The target is a substrate-binding domain-containing protein from Pseudoalteromonas tetraodonis.

Target sequence: MHEVPYSVAPCVLPNYSKAGHLVTSALLTNTLNTLIFIGDNSQTSKAQAAGFIIACEQKKVTEYDVITNAKSSVLQAKQLFNEALVNQPYISAVVCANDIVAHGVLAAAPHLLNSIVSCQHVPVHTGLGYTFTCANINTQELAKRSILVLQEQLQNNTTPVKTLVNVNLQIRETP

Starting minibinder: HMPDHEPLFQRLLAAYRKGGLPQARKFLEREKYDARYRYHDEDAVRLYSAFLEAVAEAERKAAQ

Co-folded model of the target and the binder:
Amino acid sequence: MHEVPYSVAPCVLPNYSKAGHLVTSALLTNTLNTLIFIGDNSQTSKAQAAGFIIACEQKKVTEYDVITNAKSSVLQAKQLFNEALVNQPYISAVVCANDIVAHGVLAAAPHLLNSIVSCQHVPVHTGLGYTFTCANINTQELAKRSILVLQEQLQNNTTPVKTLVNVNLQIRETP
Amino acid sequence: HMPDHEPLFQRLLAAYRKGGLPQARKFLEREKYDARYRYHDEDAVRLYSAFLEAVAEAERKAAQ
Repeated sequence: MHEVPYSVAPCVLPNYSKAGHLVTSALLTNTLNTLIFIGDNSQTSKAQAAGFIIACEQKKVTEYDVITNAKSSVLQAKQLFNEALVNQPYISAVVCANDIVAHGVLAAAPHLLNSIVSCQHVPVHTGLGYTFTCANINTQELAKRSILVLQEQLQNNTTPVKTLVNVNLQIRETP
Repeated sequence: HMPDHEPLFQRLLAAYRKGGLPQARKFLEREKYDARYRYHDEDAVRLYSAFLEAVAEAERKAAQ
């Protein structure tokens, strides 16, 4: 899975746990059955999955699962989702690490379009709108904090404090 | 050996260590130009524009 370079400074990171929590919570007003999270073994996906789990627990969802062997292509994500259906045929919503995974799930299950969410917007083509409800990174805050870290590295050569940059919910765009 | 895709922050930090904010701005301007005209990646253009705004703010503060 290709990671978008929004984590520019190691100590300035998007709040990926909030991303997972936000997009899962958006689903929980619209779905009744089995939820799954699909991502990989990266620290980004682990944080997203933690937010997903918290949202499920808060809403007392009784059946959910975390799948962490997603690959970085639409075709492989499609195949992974089809394999998940063998074990859980009643999957009604999917929380995806990013838009690439989400497009794979959509290709497998077009009827789930309104029940697929993405923890990280990754446009498949430049200029396209929001196919999925997703979490968006505050790019201005990310840039500002990263430049401050650069200046501190030169002046003080100290270990920078970890900063989590906020994310916001973006509801999918319908034609 | 350097990897094929060095992280953006490490490249930006290298520019900053070499020549401060002016060198960081120059690096970001090149990256933005390439994103716009070589790669046609508007999301990258938006990211680099946000970084250039942050550098400009830092430059104004240094001039005070």

Nothing was measured in a lab: every structure and effect on binding here is a model's prediction.

## Position 47

The first variant put arginine in place of the binder's Leu47, which grazed the target's Thr139 and Leu142 from helix 3. Introducing it sharply lowered predicted affinity, and the binder could not be placed reliably. A long, charged side chain may fit poorly beside the greasy Leu142.

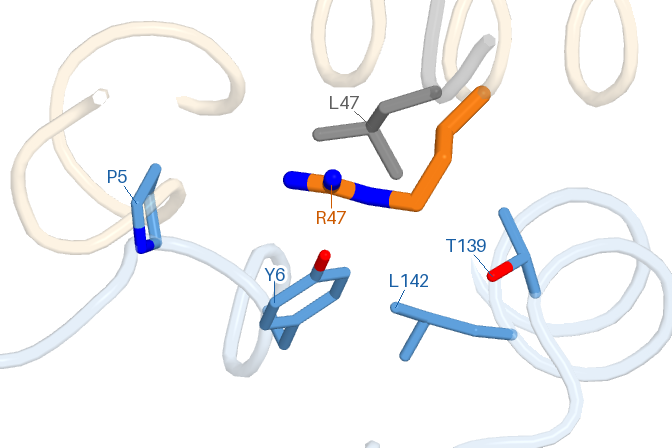
Arginine (orange) in place of Leu47 (gray), overlaid on the earlier pose, with target residues including Thr139 and Leu142 in blue. In every panel, a dashed line is a polar contact in that particular model; some don't hold up in repeat predictions, and the text doesn't count them.

## Position 57

Glutamine went in place of the binder's Glu57, which brushed the target's Lys144. The change badly hurt modelled binding and left the pose uncertain. Losing an attraction to lysine might matter, but so faint a contact hardly explains the drop.

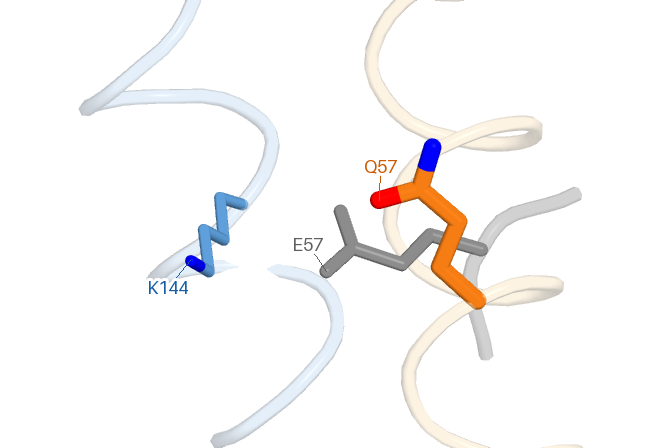
Glutamine in place of Glu57, overlaid on the earlier pose near target Lys144.

## Positions 8, 9, 16 and 50

This variant had arginine in place of Leu8, tyrosine in place of Phe9, lysine in place of Tyr16 and valine in place of Ala50. Leu8 had no regular contact. On the target, Phe9 met Pro10, Val149 and Leu150; Tyr16 met Leu150, Gln151 and Leu154; and Ala50 met Thr139 and Gln140.

The result was a far weaker predicted hit than the running best, with no dependable pose. Added polarity against a greasy surface is a plausible cause, though no swap was isolated.

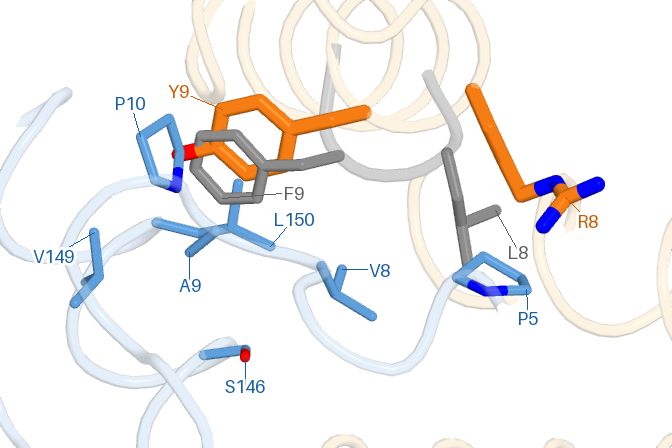
Tyrosine in place of Phe9 and arginine in place of Leu8, overlaid on the earlier pose near target Pro10, Val149 and Leu150.

## Positions 8, 12, 50 and 57

Next came phenylalanine in place of Leu8, serine in place of Leu12, lysine in place of Ala50 and arginine in place of Glu57. Of these, Leu12 rested on the target's Leu150, while the others sat as before.

Introducing the set lowered predicted affinity. Ser12 only skimmed Leu150, Phe8 found no steady partner, and Lys50 and Arg57 kept their predecessors' neighbours. Thinner cover of Leu150 or positive charge near the target's Lys144 could have contributed.

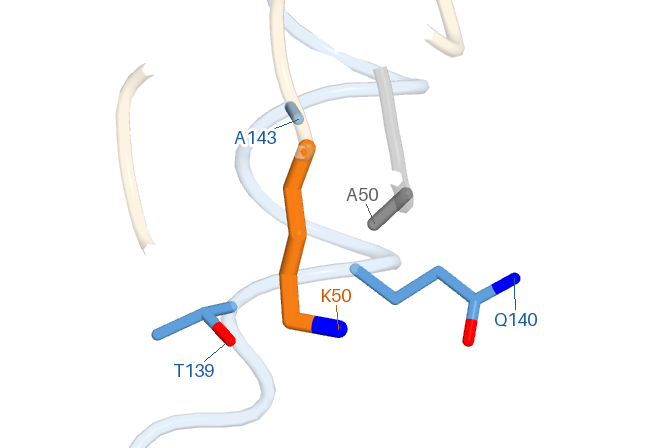
Lysine in place of Ala50, beside target Thr139, Gln140 and Ala143.

## Position 2

Valine went in place of Met2, a binder loop residue with no lasting target contact. The change helped predicted binding, and this variant became the running best.

Val2 lightly touched the target's Asn98, Ile100, Gln120 and Val122. The binder's Glu42 and Asp43 also reached the target's Val124, with Asp43 hydrogen bonding to its backbone. A compact side chain may have let the binder settle closer to this loop.

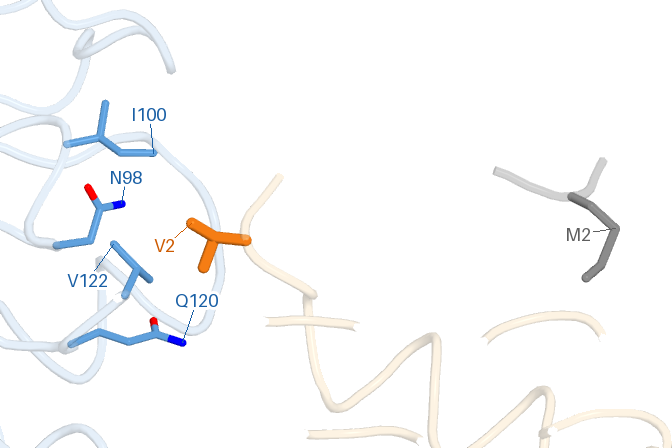
Valine in place of Met2, with the old binder overlaid on the new pose, near target Asn98, Ile100, Gln120 and Val122.

## Position 9

Threonine went in place of the binder's Phe9, which now lay against the target's Pro10, Cys11, Val12, Ser146 and Leu150. This binder was a far weaker predicted hit than the running best.

Thr9 reached only Pro10, the pose shifted, and the binder's His5, Glu6 and Gln10 lost contacts. Threonine was probably too small to fill the hydrophobic space the ring had occupied.

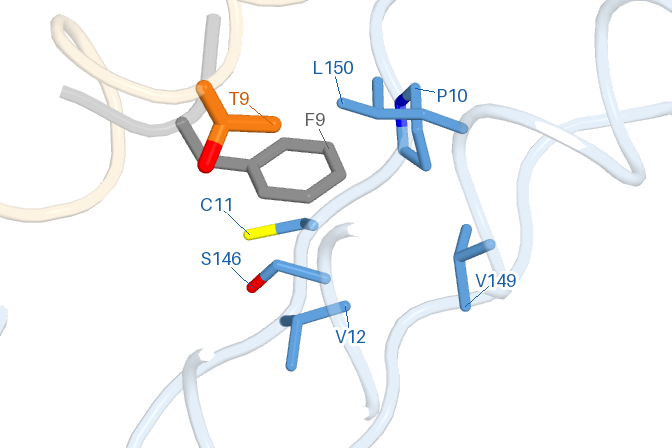
Threonine in place of Phe9, among target Pro10, Cys11, Val12, Ser146 and Leu150.

## Position 5

Phenylalanine went in place of the binder's His5, which touched the target's Pro14 and hydrogen bonded to the target's Tyr16. Introducing it left predicted affinity about the same, and the running best stood.

Phe5 kept Pro14 and reached Ile137 and Leu142. That greasy contact may have just offset the lost hydrogen bond and the contacts shed by the binder's Glu6, Glu42 and Asp43.

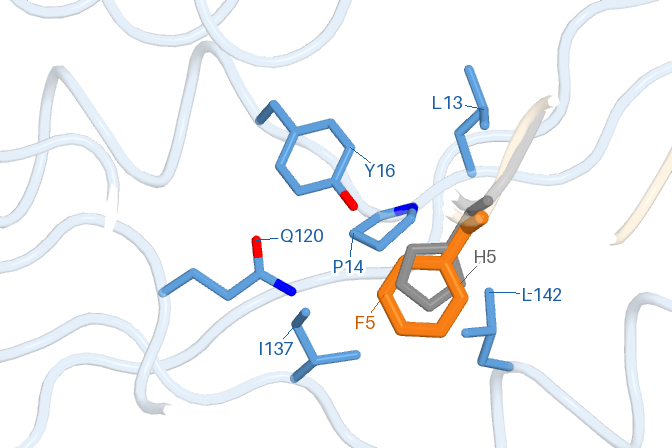
Phenylalanine in place of His5, near target Pro14, Tyr16, Ile137 and Leu142.

## Position 50

Aspartate went in place of the binder's Ala50, which sat against the target's Thr139. The change was neutral for modelled binding and was set aside.

Asp50 hydrogen bonded to Thr139 and touched Gln140, polar partners that suit a carboxylate. However, the binder's Asp43 lost its bond to the backbone of the target's Val124, perhaps cancelling the gain.

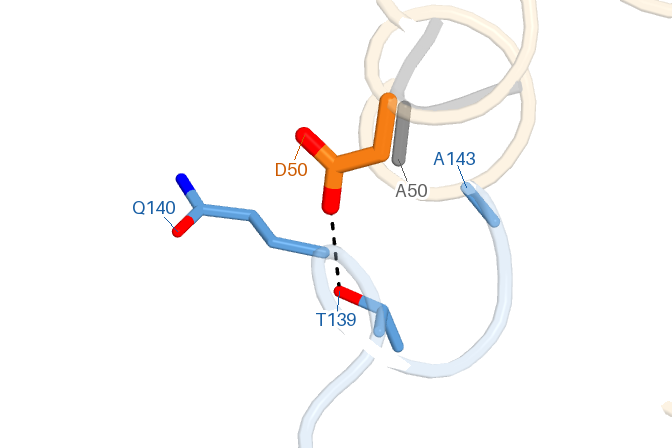
Aspartate in place of Ala50, beside target Thr139 and Gln140.

## Position 3

Valine went in place of Pro3, a binder loop residue without a consistent partner. The binder was a comparable predicted hit to the running best, which stayed. Val3 only grazed the target's Gln120, suggesting a peripheral position.

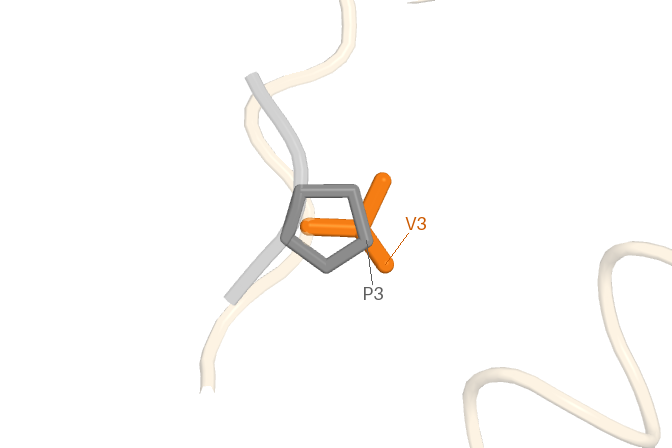
Valine in place of Pro3, with no target residue close enough to draw.

## Positions 13, 16, 42 and 43

This variant had asparagine in place of Leu13, phenylalanine in place of Tyr16, arginine in place of Glu42 and glutamate in place of Asp43. On the target, Leu13 touched Pro10 and Leu150, and Tyr16 covered Leu150, Gln151 and Leu154. Glu42 touched Val124, while Asp43 met Val122 and bonded to the backbone of Val124 and His125.

Introducing these swaps roughly preserved predicted affinity, and the running best stayed. Phe16 kept the same partners, hinting that the ring mattered more than the hydroxyl. Asn13 gave up Pro10 but hydrogen bonded to the target's Gln153. Glu43 lost the backbone bonds, while Arg42 picked one up at Val124, so the trades may have balanced.

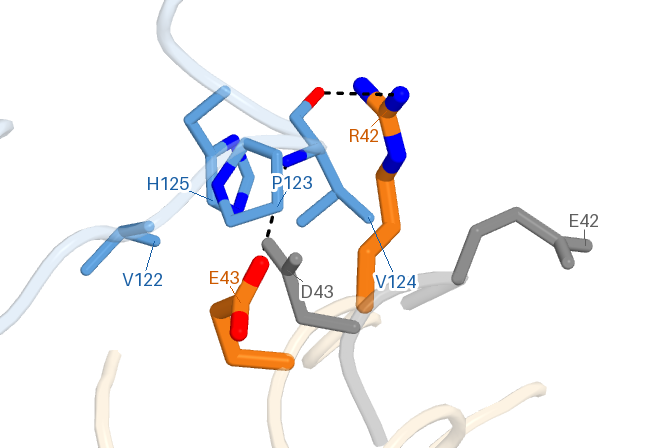
Glutamate in place of Asp43 and arginine in place of Glu42, along target Val122, Pro123, Val124 and His125.

## Position 53

Lysine went in place of the binder's Glu53, which skimmed the target's Gln140. The change was neutral for predicted binding and was not kept. Lys53 made the same faint contact, so charge seemed to matter little at this edge.

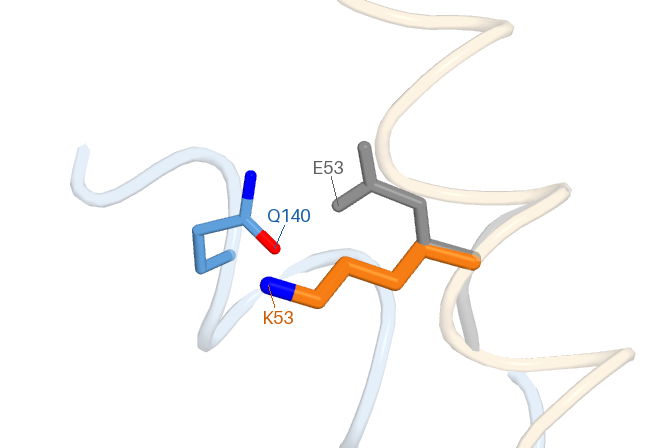
Lysine in place of Glu53, near target Gln140.

## Positions 5, 43, 46 and 50

Here the binder took phenylalanine in place of His5, tyrosine in place of Asp43, lysine in place of Arg46 and aspartate in place of Ala50. On the target, His5 had engaged Pro14 and Tyr16, Asp43 the loop from Val122 to His125, and Ala50 Thr139. Arg46 had brushed Pro123 and Thr139.

This was a stronger predicted hit and became the running best, with all four swaps carried forward. Phe5 lay against the target's Pro14 and Leu142, and Tyr43 against Val122 and Pro123. Lys46 touched Thr126 and hydrogen bonded to Thr139, while Asp50 bonded to Thr139 and the backbone of Gln140.

Phe5 and Asp50 had each been neutral alone, so the gain may have come from the other swaps or from the combination.

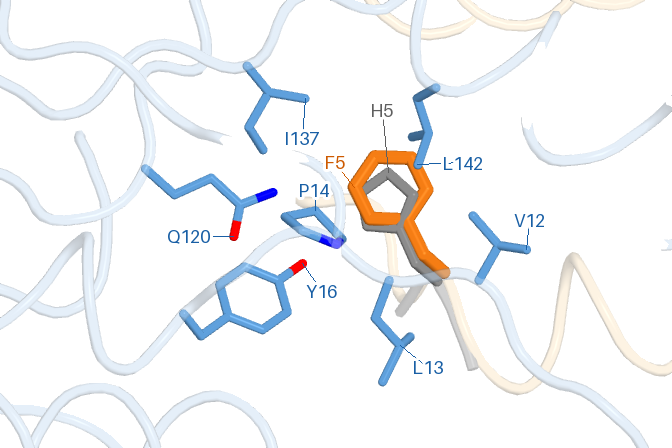
Phenylalanine in place of His5, near target Pro14, Tyr16 and Leu142.

## Positions 6, 9, 16 and 43

The swaps were tyrosine in place of Glu6, alanine in place of Phe9, aspartate in place of Tyr16 and histidine in place of Tyr43. On the target, Glu6 touched Cys11, and Phe9 spanned Pro10 to Val12, Ser146 and Val149. Tyr16 covered Leu150, Gln151 and Leu154, and Tyr43 met Val122 and Pro123.

Introducing them cut predicted affinity steeply. Tyr6 found new partners, including the target's Leu13 and Tyr16, but Ala9 kept only Pro10, Asp16 lost Gln151 and His43 lost Val122. Shrinking position 9 is a likely contributor, given the threonine result.

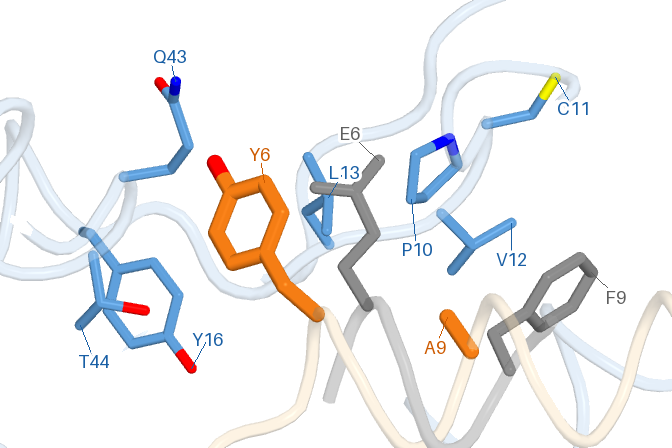
Tyrosine in place of Glu6 and alanine in place of Phe9, near target Pro10, Cys11, Leu13 and Tyr16.

## Position 10

Asparagine went in place of the binder's Gln10, which hydrogen bonded to the backbone of the target's Pro10. The change made little difference to computed binding and was not kept. The shorter Asn10 merely brushed Pro10, so that bond appeared dispensable.

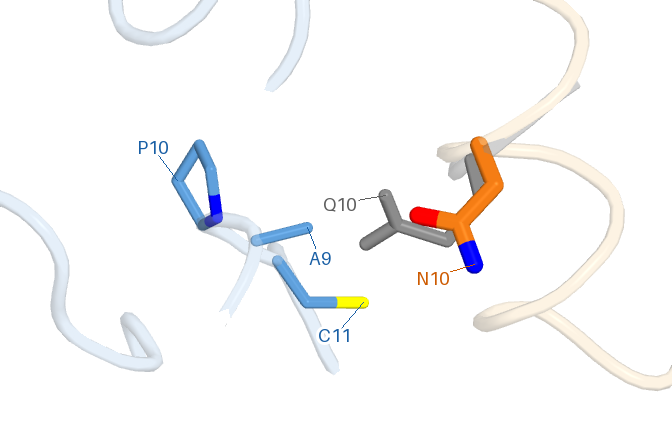
Asparagine in place of Gln10, beside target Ala9, Pro10 and Cys11.

## Positions 5, 50, 51 and 57

This variant had lysine in place of Phe5, serine in place of Asp50, leucine in place of Phe51 and leucine in place of Glu57. On the target, Phe5 met Pro14 and Leu142, Asp50 bonded to Thr139 and Gln140, and Phe51 lay on Ala143 and Ser146. Glu57 no longer had a steady partner.

It was a weaker predicted hit than the running best. Neither Lys5 nor Leu57 held a contact, Ser50 touched Thr139 without hydrogen bonding, and Leu51 traded Ser146 for Ile147. Lost hydrophobic contact and lost hydrogen bonds could both have counted.

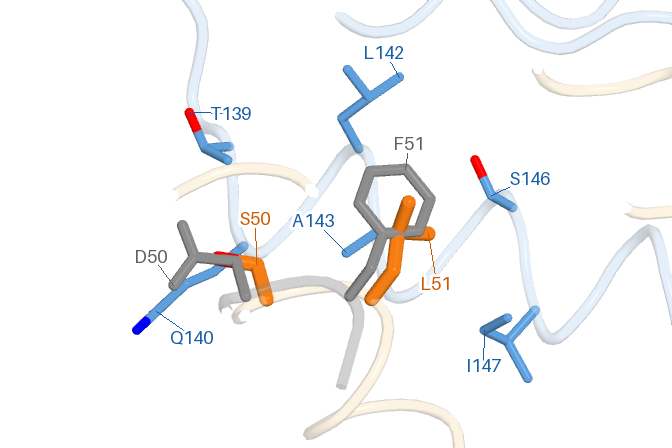
Serine in place of Asp50 and leucine in place of Phe51, along target Thr139, Gln140, Ala143, Ser146 and Ile147.

## Position 12

Valine went in place of the binder's Leu12, which rested on the target's Leu150. Introducing it kept predicted affinity about level, and the running best stood. Val12 still reached Leu150, so a smaller hydrophobic residue apparently sufficed.

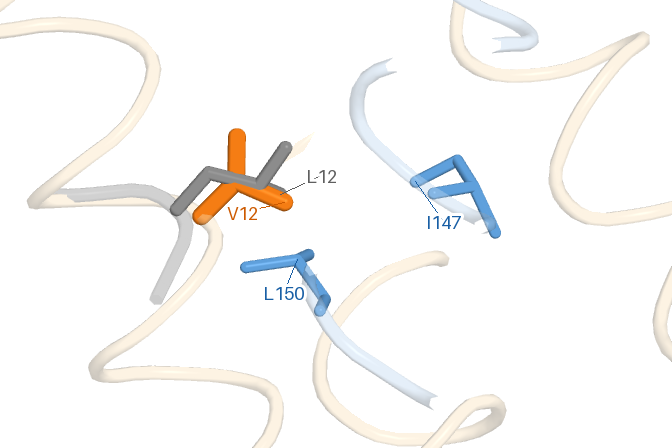
Valine in place of Leu12, near target Ile147 and Leu150.

## What this target wants

The best design overall carried Val2, Phe5, Tyr43, Lys46 and Asp50. It had a confidently modelled interface and far better predicted binding than the start.

Final sequence: HVPDFEPLFQRLLAAYRKGGLPQARKFLEREKYDARYRYHDEYAVKLYSDFLEAVAEAERKAAQ

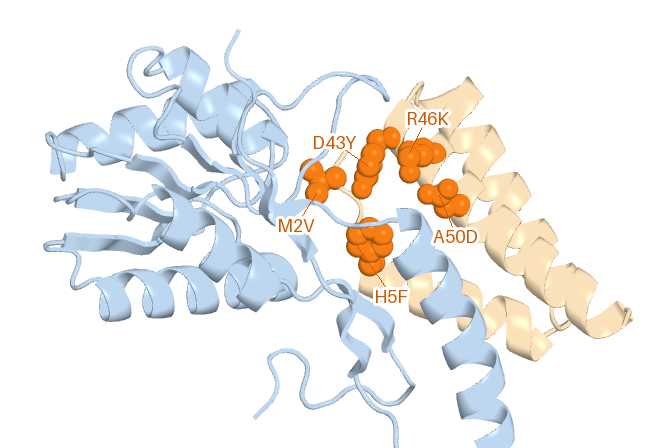
The final complex, with the target pale blue, the binder pale orange and side chains that differ from the start as orange spheres.

The predictions favor hydrophobic cover of the target's helix from Leu142 to Leu154 and its neighbouring stretch from Pro10 to Pro14. On binder helix 1, that means Phe9 above all, leucine or valine at 12, and probably a ring at 16. On helix 3, Phe51, Ala54 and Val55 lined the same target helix, though none was tested alone.

Around that core, the predictions favor valine at binder position 2, near the target's Asn98 and Val122. They also favor, as a set, rings at 5 and 43 with Lys46 and Asp50 hydrogen bonding to the target's Thr139. Binder positions 3, 10 and 53 tolerated the swaps tried.

The predictions argue against a small residue at binder position 9, arginine at 47 and, for unclear reasons, glutamine at 57. Charged residues at 16 also look risky, although they were only tried alongside other swaps.